Target, a CVNH domain-containing protein: MLRSIALLAGLASAAPASADVDYFDTPSGNINCSVGIDRDMSDVICTIFERTPTLPRPGNCRSSGHTVSMTNRGPVTVECDRPGTSYARPSGPGPQVLQYGERWDIGGILCVSSRKGLECRNESGHGFFLSRAKQVVY

Starting antibody Fv (heavy H: and light L:, each numbered sequentially; target residues are unprefixed): VH: QVQLQQSGADLVRPGASVKLSCTASGFSIDERSIHWVKQRPEQGLEWIGRISYKEGEAKYAPKFQDKATLTADTSSNTAYLQLSSLTSEDTAVYYCGRIDASDSWGQGTTLTVSS VL: DIVMTQSQKLMSTSVGDRVSITCKASQIVVYRVAWYQQKPGQSPKPLIYLAQYRETGVPDRFTGSGSGTDFTLTINNVQSDDLADYFCLQSFSKPFTFGAGTKLELK

Structure prediction before any mutation:
Amino acid sequence: MLRSIALLAGLASAAPASADVDYFDTPSGNINCSVGIDRDMSDVICTIFERTPTLPRPGNCRSSGHTVSMTNRGPVTVECDRPGTSYARPSGPGPQVLQYGERWDIGGILCVSSRKGLECRNESGHGFFLSRAKQVVY
Amino acid sequence: QVQLQQSGADLVRPGASVKLSCTASGFSIDERSIHWVKQRPEQGLEWIGRISYKEGEAKYAPKFQDKATLTADTSSNTAYLQLSSLTSEDTAVYYCGRIDASDSWGQGTTLTVSS
Amino acid sequence: DIVMTQSQKLMSTSVGDRVSITCKASQIVVYRVAWYQQKPGQSPKPLIYLAQYRETGVPDRFTGSGSGTDFTLTINNVQSDDLADYFCLQSFSKPFTFGAGTKLELK
Repeated sequence: MLRSIALLAGLASAAPASADVDYFDTPSGNINCSVGIDRDMSDVICTIFERTPTLPRPGNCRSSGHTVSMTNRGPVTVECDRPGTSYARPSGPGPQVLQYGERWDIGGILCVSSRKGLECRNESGHGFFLSRAKQVVY
Repeated sequence: QVQLQQSGADLVRPGASVKLSCTASGFSIDERSIHWVKQRPEQGLEWIGRISYKEGEAKYAPKFQDKATLTADTSSNTAYLQLSSLTSEDTAVYYCGRIDASDSWGQGTTLTVSS
Repeated sequence: DIVMTQSQKLMSTSVGDRVSITCKASQIVVYRVAWYQQKPGQSPKPLIYLAQYRETGVPDRFTGSGSGTDFTLTINNVQSDDLADYFCLQSFSKPFTFGAGTKLELK
């Protein structure tokens, strides 16, 4: 009787993020995300630290696909890594781990952690998938 | 109209504790986090931490982890900054504000710690 | 902690000028940067949030730009009312940190 949609509805959810900025890691610690609400705009910023690049690289960037971001309605932005750039691990006391099968759902942004990677989508249908093997934006 | 009204200036002795208040109007403190910032003339602005109404979640800069306690009372729409074991280093102006949605900071509370 | 560096502590200008105040983060903060104006004896006034968006009531001669580590607040057609201290803030990684400020004054 369960359809594919019903299976997604059965996933465990993490507690909602606070009203300003909060953070989560995937279980391996390879992906860190920051989620924020500012005005009527929510956003997510995720960094993958170790990966095989699969996103296009602009000609003037050291690499691309380490950091991606989107608002609750806008397209994904792939940040350009410049020479000398250090990746921050945003943190606070007790960063939450988004366990496999859990979801983060706030402000029109849904992130789902799985053994295959992290997928985030916004309310306009834009999103990204991050894993060591593959990074995709849509 | 969003406003944050802070408690008045205070003069306290070293070793004492003080509790500064920040009362919101035009919004509910259960809708937004309240941030606290310390300003000393030559030291600039330092983020102390923030309090989210939800389940009383407070986050602190490491420097203030053992100095500051942030609390909130939704019935009075008021956030509090408690500072303990006061020293001359705590003499400053303290602001409350909304960083993530801000069009408002409080007017500041001057704290003087003098022996 | 992420250090926000405003390399110019004092900038002299004239009414009608265009000035650019810079802020450099020691690590990537993506776009989680805000700008504040502070006049003597007053609390900081928010100007720009998320690197580029003006707060309500801020004149459009104030513009914010940048992403990653390098950020700029540009004031076109400087007015006498714009003479103040300007601070950047990163809100990407806790603890949130401010730049030391840039004072804008008349020549």

Every structure and outcome here comes from computational prediction, and none has been confirmed by experiment.

## Step 1

Q: What does H:R50->Y + L:I28->Y + L:Y31->M do in CDR-H2 and CDR-L1?

A: It scores far below the starting design, which remains the incumbent. Originally H:R50 forms a salt bridge with D20, L:I28 lies against T85 and Y87, and L:Y31 hydrogen-bonds to D43. The variant cannot be placed reliably, so blame is unclear.

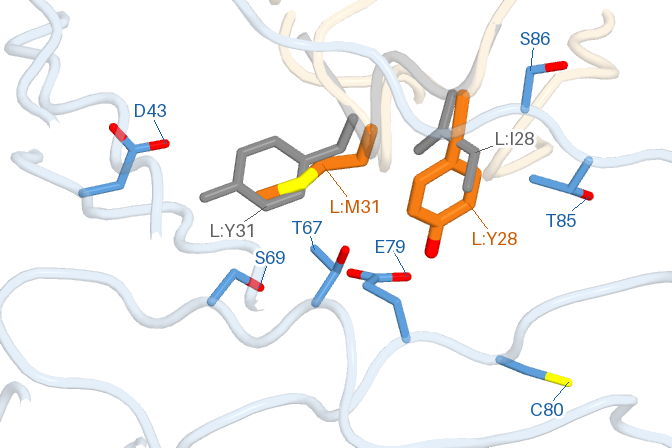
L:Y31->M and L:I28->Y on the earlier pose near D43, S69 and T85, with old side chains gray, new ones orange and target residues blue. These views use one predicted model apiece and draw its polar contacts as dashes; the discussion ignores those that don't recur across predictions.

## Step 2

Q: How does H:S102->N + L:F92->Y fare in the two CDR3 loops?

A: It scores level with the incumbent and is not kept. H:S102 only grazes R39, and asparagine finds no lasting partner. The pose shifts, and L:Y92 trades phenylalanine's contacts with I45, A88 and P90 for packing against Y23 and S34 and a hydrogen bond to N32.

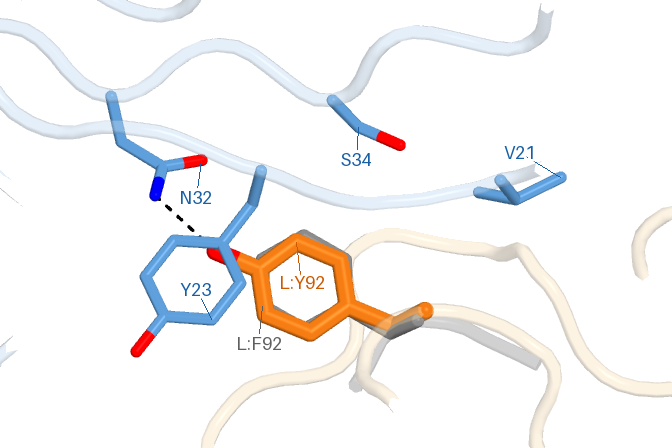
L:F92->Y near Y23, N32 and S34, with the old binder laid onto the new pose.

## Step 3

Q: What about H:D100->S + L:V30->P + L:Y31->P, in CDR-H3 and CDR-L1?

A: A much weaker binder is expected. H:D100 has little contact to lose, but L:V30 and L:Y31 both rest on I45. Consecutive prolines may distort their loop, though no dependable pose emerges.

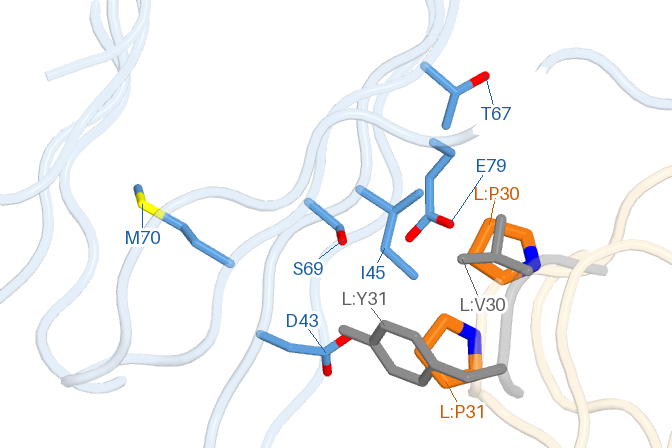
L:Y31->P and L:V30->P near D43, I45 and E79.

## Step 4

Q: Where does H:E55->S + L:Y31->F + L:F96->R land?

A: It scores far below the incumbent, with no trustworthy pose. H:E55 in CDR-H2 has no steady partner beforehand. Removing the L:Y31 hydroxyl could hurt, as could placing a charge at L:F96 in CDR-L3, beside V21 and Y23.

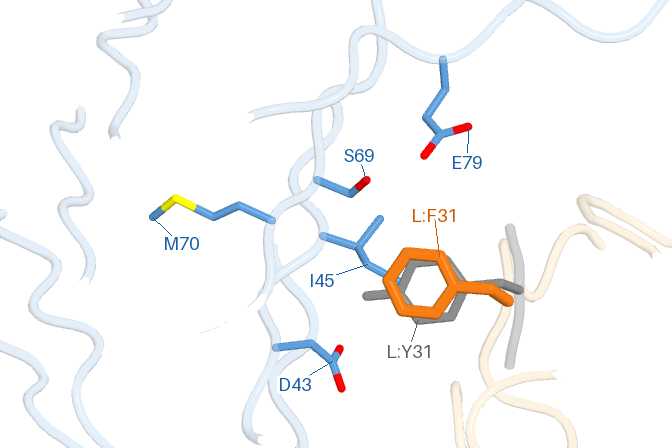
L:Y31->F near D43, I45 and S69.

## Step 5

Q: What follows from H:S102->Y + L:Y31->V + L:F92->K?

A: The variant is expected to be a far weaker binder. Two aromatic rings that cover I45 disappear together, plausibly stripping away hydrophobic packing, but the model settles on no pose.

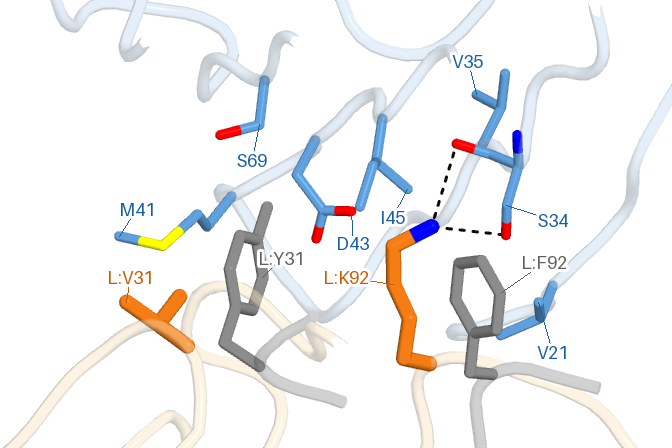
L:F92->K and L:Y31->V near S34, D43 and I45.

## Step 6

Q: How does H:D100->H + L:V30->Y compare?

A: It scores far above the incumbent and replaces it. Aspartate only brushes D20, I37 and D38, whereas H:H100 packs against D20, V21 and D38, probably with less charge repulsion. L:Y30 retains valine's contacts with I45 and E79 and adds packing and a hydrogen bond at T67. Either substitution may drive the gain, which comes despite losing the H:R50 salt bridge.

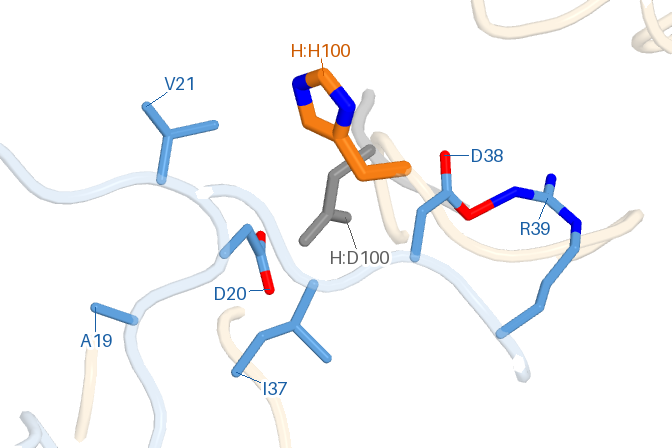
H:D100->H near D20, V21 and D38.

## Step 7

Q: What happens with H:H100->R + H:A101->D + L:F92->L?

A: Predicted binding is essentially unchanged, and the incumbent stays. H:R100 gives up D20 and V21 but forms salt bridges with D38 and D43, while H:D101 remains peripheral. L:L92 keeps the backbone hydrogen bond to Y23 but loses I45 and P90. Gains and losses may cancel.

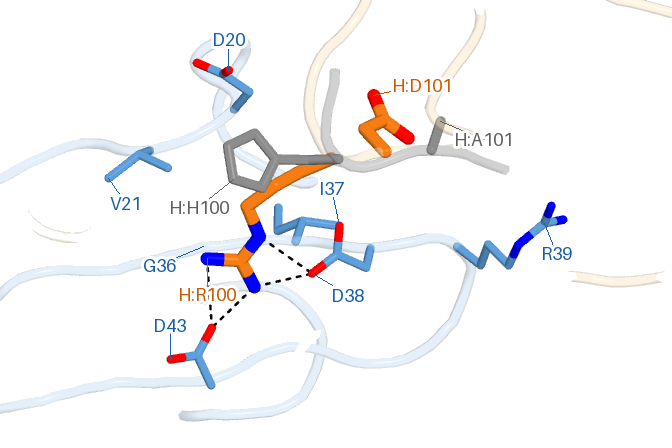
H:H100->R and H:A101->D near D20, D38 and D43.

## Step 8

Q: What does H:D30->N + H:H100->I do?

A: This pair scores far below the incumbent. In CDR-H1, both H:D30 and H:N30 merely skim S18. H:I100 holds D20 but loses V21 and D38, suggesting that a purely hydrophobic side chain suits this acidic patch poorly.

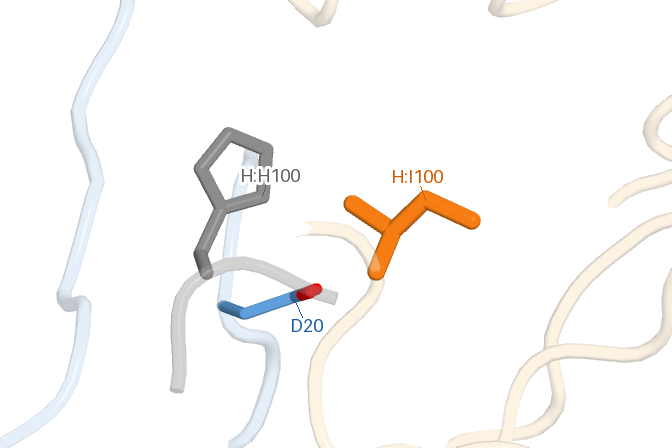
H:H100->I near D20, with the old binder laid onto the new pose.

## Step 9

Q: How does H:E55->S + L:E55->D fare in the two CDR2 loops?

A: It is expected to be a weaker binder. Serine loses glutamate's faint contacts with P16, S18 and A19. The shorter L:D55 fails to keep the salt bridge to R39 in this variant, a likely cost.

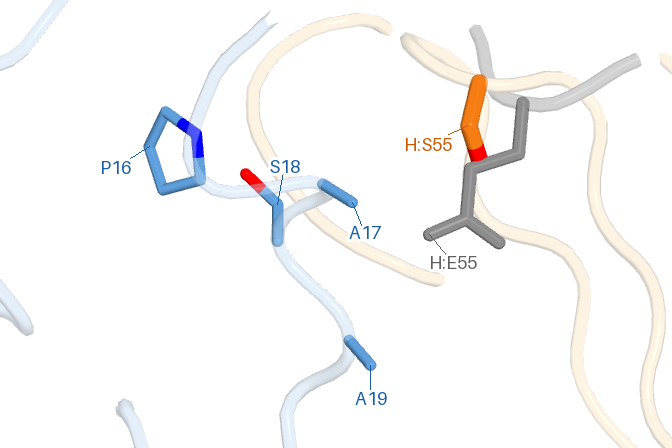
H:E55->S near P16, S18 and A19.

## Step 10

Q: And H:E55->S + L:Y31->F?

A: The result scores far below the incumbent. H:S55 again has no steady contact. L:F31 still sits against D43, I45 and S69 but cannot hydrogen-bond to D43. That points to the tyrosine hydroxyl, although it is not tested alone.

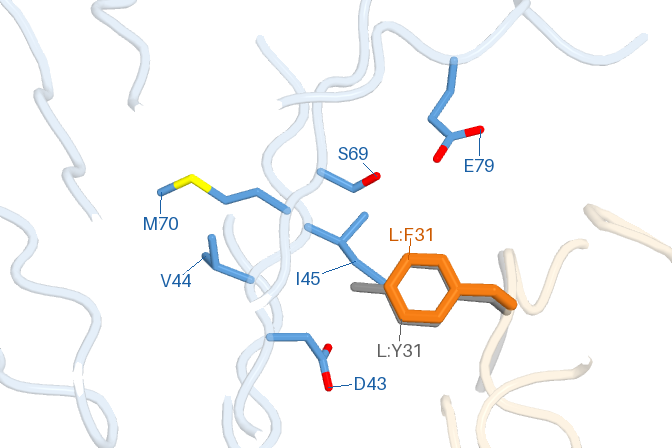
L:Y31->F near D43, I45 and S69.

## Step 11

Q: What comes of H:E31->L + H:S33->N + L:F92->Y?

A: A far weaker binder is predicted, with no reliable pose. The original CDR-H1 residues lightly touch the S18 to D20 stretch. Since L:Y92 is tolerated in step 2, they draw suspicion, though the background differs.

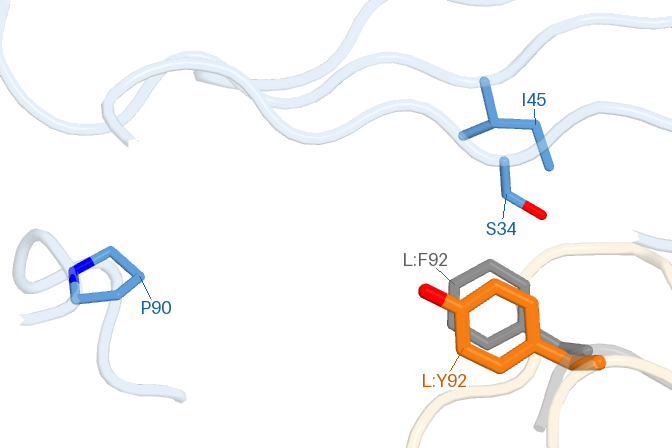
L:F92->Y near S34, I45 and P90.

## Step 12

Q: How does L:R32->D + L:Y49->F, in CDR-L1 and the framework, compare?

A: It scores far below the incumbent and yields no credible pose. L:R32 hydrogen-bonds to S34, pairs with D43 and rests on I45, while L:Y49 lies against R39. Aspartate would probably turn the attraction to D43 into repulsion.

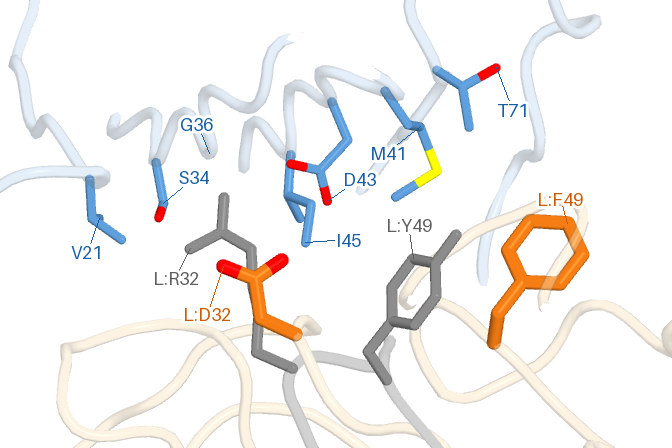
L:R32->D and L:Y49->F near S34, M41 and D43.

## Step 13

Q: What about L:I28->T + L:Y31->T?

A: Expect a weaker binder. L:T28 loses isoleucine's contact with R82, and L:T31 scarcely reaches D43. Threonine has a hydroxyl but seems too short to replace tyrosine's hydrogen bond and packing.

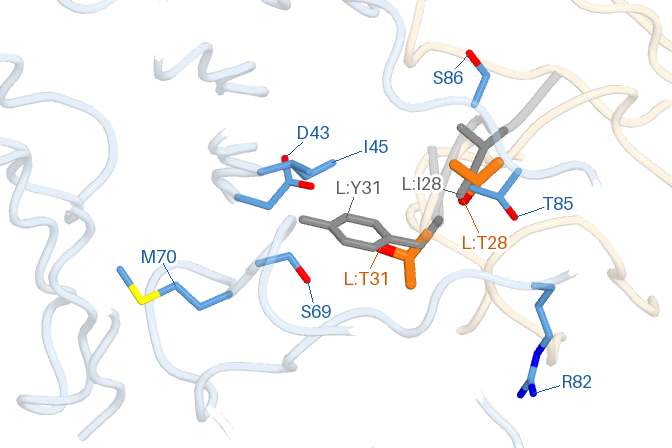
L:Y31->T and L:I28->T near D43, I45 and R82.

## Step 14

Q: Where does H:D30->G + H:S52->D + L:L50->Y land?

A: It scores below the incumbent. H:G30 loses a faint contact with S18, and H:D52 in CDR-H2 loses a hydrogen bond to it. In CDR-L2, L:Y50 keeps M41 and hydrogen-bonds to D43, but the pose shifts, parting L:Y31 from D43 and L:Y30 from its packing on T67. The two tyrosines may compete for D43.

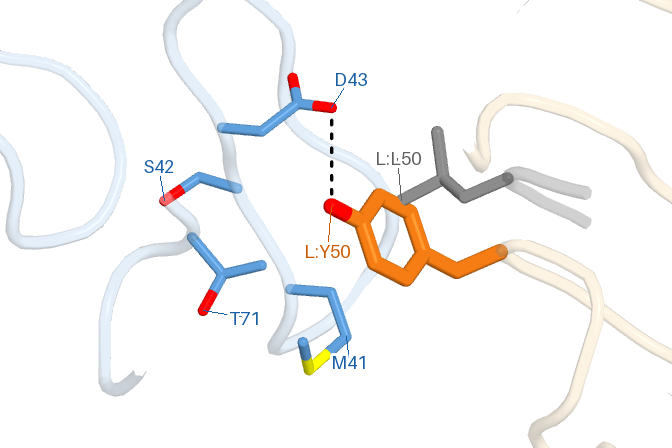
L:L50->Y near M41 and D43.

## Step 15

Q: What does H:D30->I + L:Y49->D + L:F92->T do?

A: It is expected to be a much weaker binder. Neither H:I30 nor L:T92 holds a steady contact, so the grip on Y23, I45 and P90 loosens. L:D49 exchanges packing against R39 for a position near D38, where like charges probably repel.

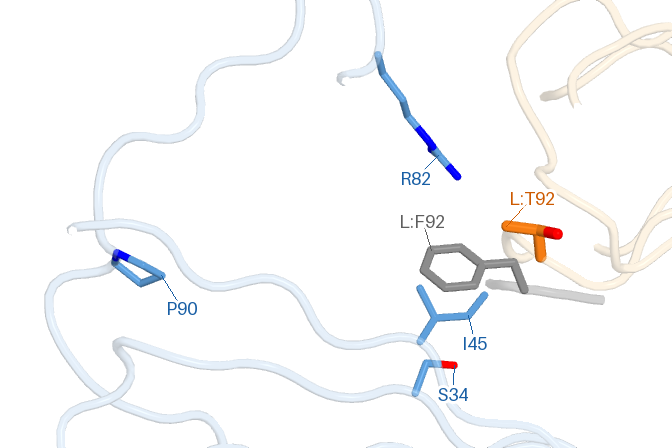
L:F92->T near S34, I45 and P90.

## Step 16

Q: How does H:E55->S + H:I99->G + L:E55->D fare?

A: It scores above the incumbent and takes its place. Only H:I99->G separates it from step 9, so that CDR-H3 substitution earns the credit in this background. Isoleucine has no steady contact and glycine only grazes D20, so the benefit looks indirect, perhaps through loop shape. H:H100 gains a backbone hydrogen bond to D20, H:R50 and H:Y53 meet A19, and L:D55 now maintains the salt bridge to R39.

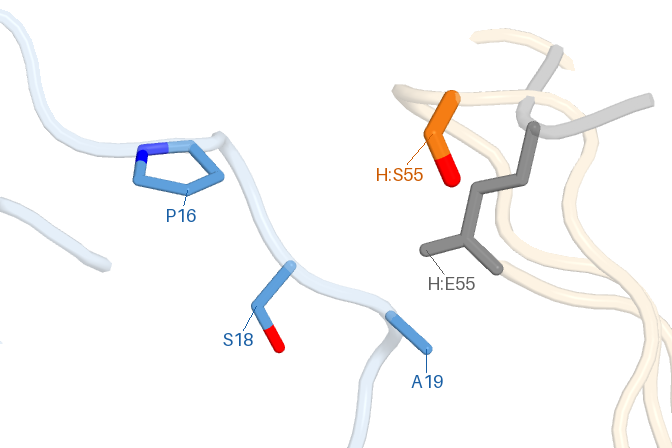
H:E55->S near P16, S18 and A19.

## Step 17

Q: What follows from H:Y53->F + H:G99->L + L:I28->V?

A: It scores about even with the incumbent, which stays. H:F53 in CDR-H2 loses A19, and L:V28 loses light contacts with T85 and S86. H:L99 gains a backbone hydrogen bond to R39 as H:H100 rearranges its contacts, so glycine is apparently not essential.

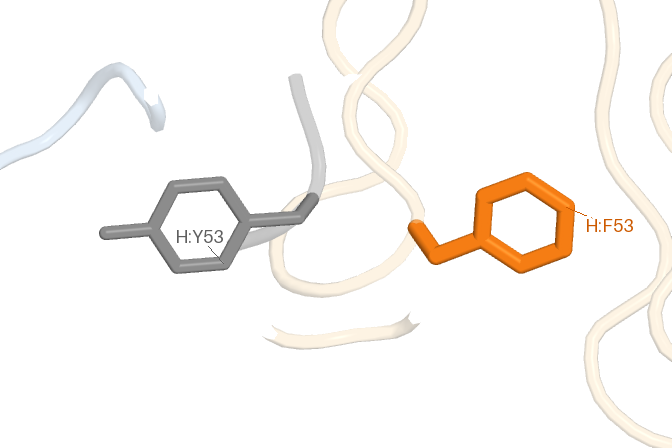
H:Y53->F, with the old binder laid onto the new pose and no target residue close enough to draw.

## What the target wants

The best design comes from step 16, carries H:E55->S + H:I99->G + H:D100->H + L:V30->Y + L:E55->D, and scores far above the start.

Final sequence: VH: QVQLQQSGADLVRPGASVKLSCTASGFSIDERSIHWVKQRPEQGLEWIGRISYKSGEAKYAPKFQDKATLTADTSSNTAYLQLSSLTSEDTAVYYCGRGHASDSWGQGTTLTVSS VL: DIVMTQSQKLMSTSVGDRVSITCKASQIVYYRVAWYQQKPGQSPKPLIYLAQYRDTGVPDRFTGSGSGTDFTLTINNVQSDDLADYFCLQSFSKPFTFGAGTKLELK

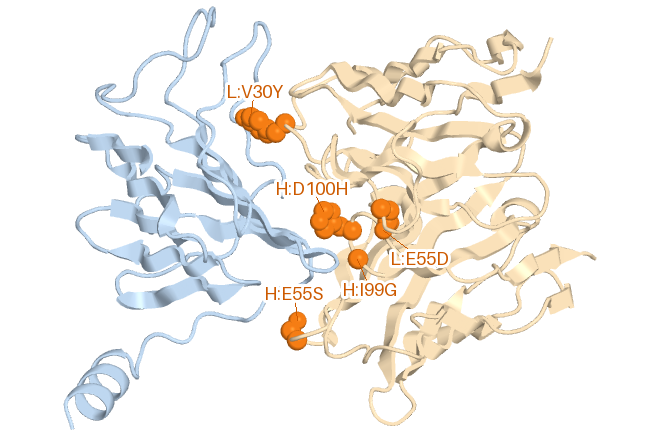
The final complex, with the target pale blue, the binder pale orange and side chains that differ from the start as orange spheres.

The predictions favor a CDR-L1 that covers I45 while supplying polar partners: L:Y30 for T67, L:Y31 for D43, and positively charged L:R32 for D43 and S34. Every variant replacing L:Y31 scores lower, though always alongside other substitutions. L:F92 adds hydrophobic packing against I45 and P90, with tyrosine and leucine tolerated in some combinations.

Around D20 and D38, the predictions favor histidine or arginine in place of H:D100, with H:S33 and H:H35 hydrogen-bonding to D20. Glycine is preferred to H:I99 in the one direct comparison, and an acidic residue such as L:D55 suits R39.

They argue against acidic replacements for L:R32 or L:Y49, isoleucine in place of H:H100, prolines in CDR-L1, and new contacts that displace L:Y31 from D43.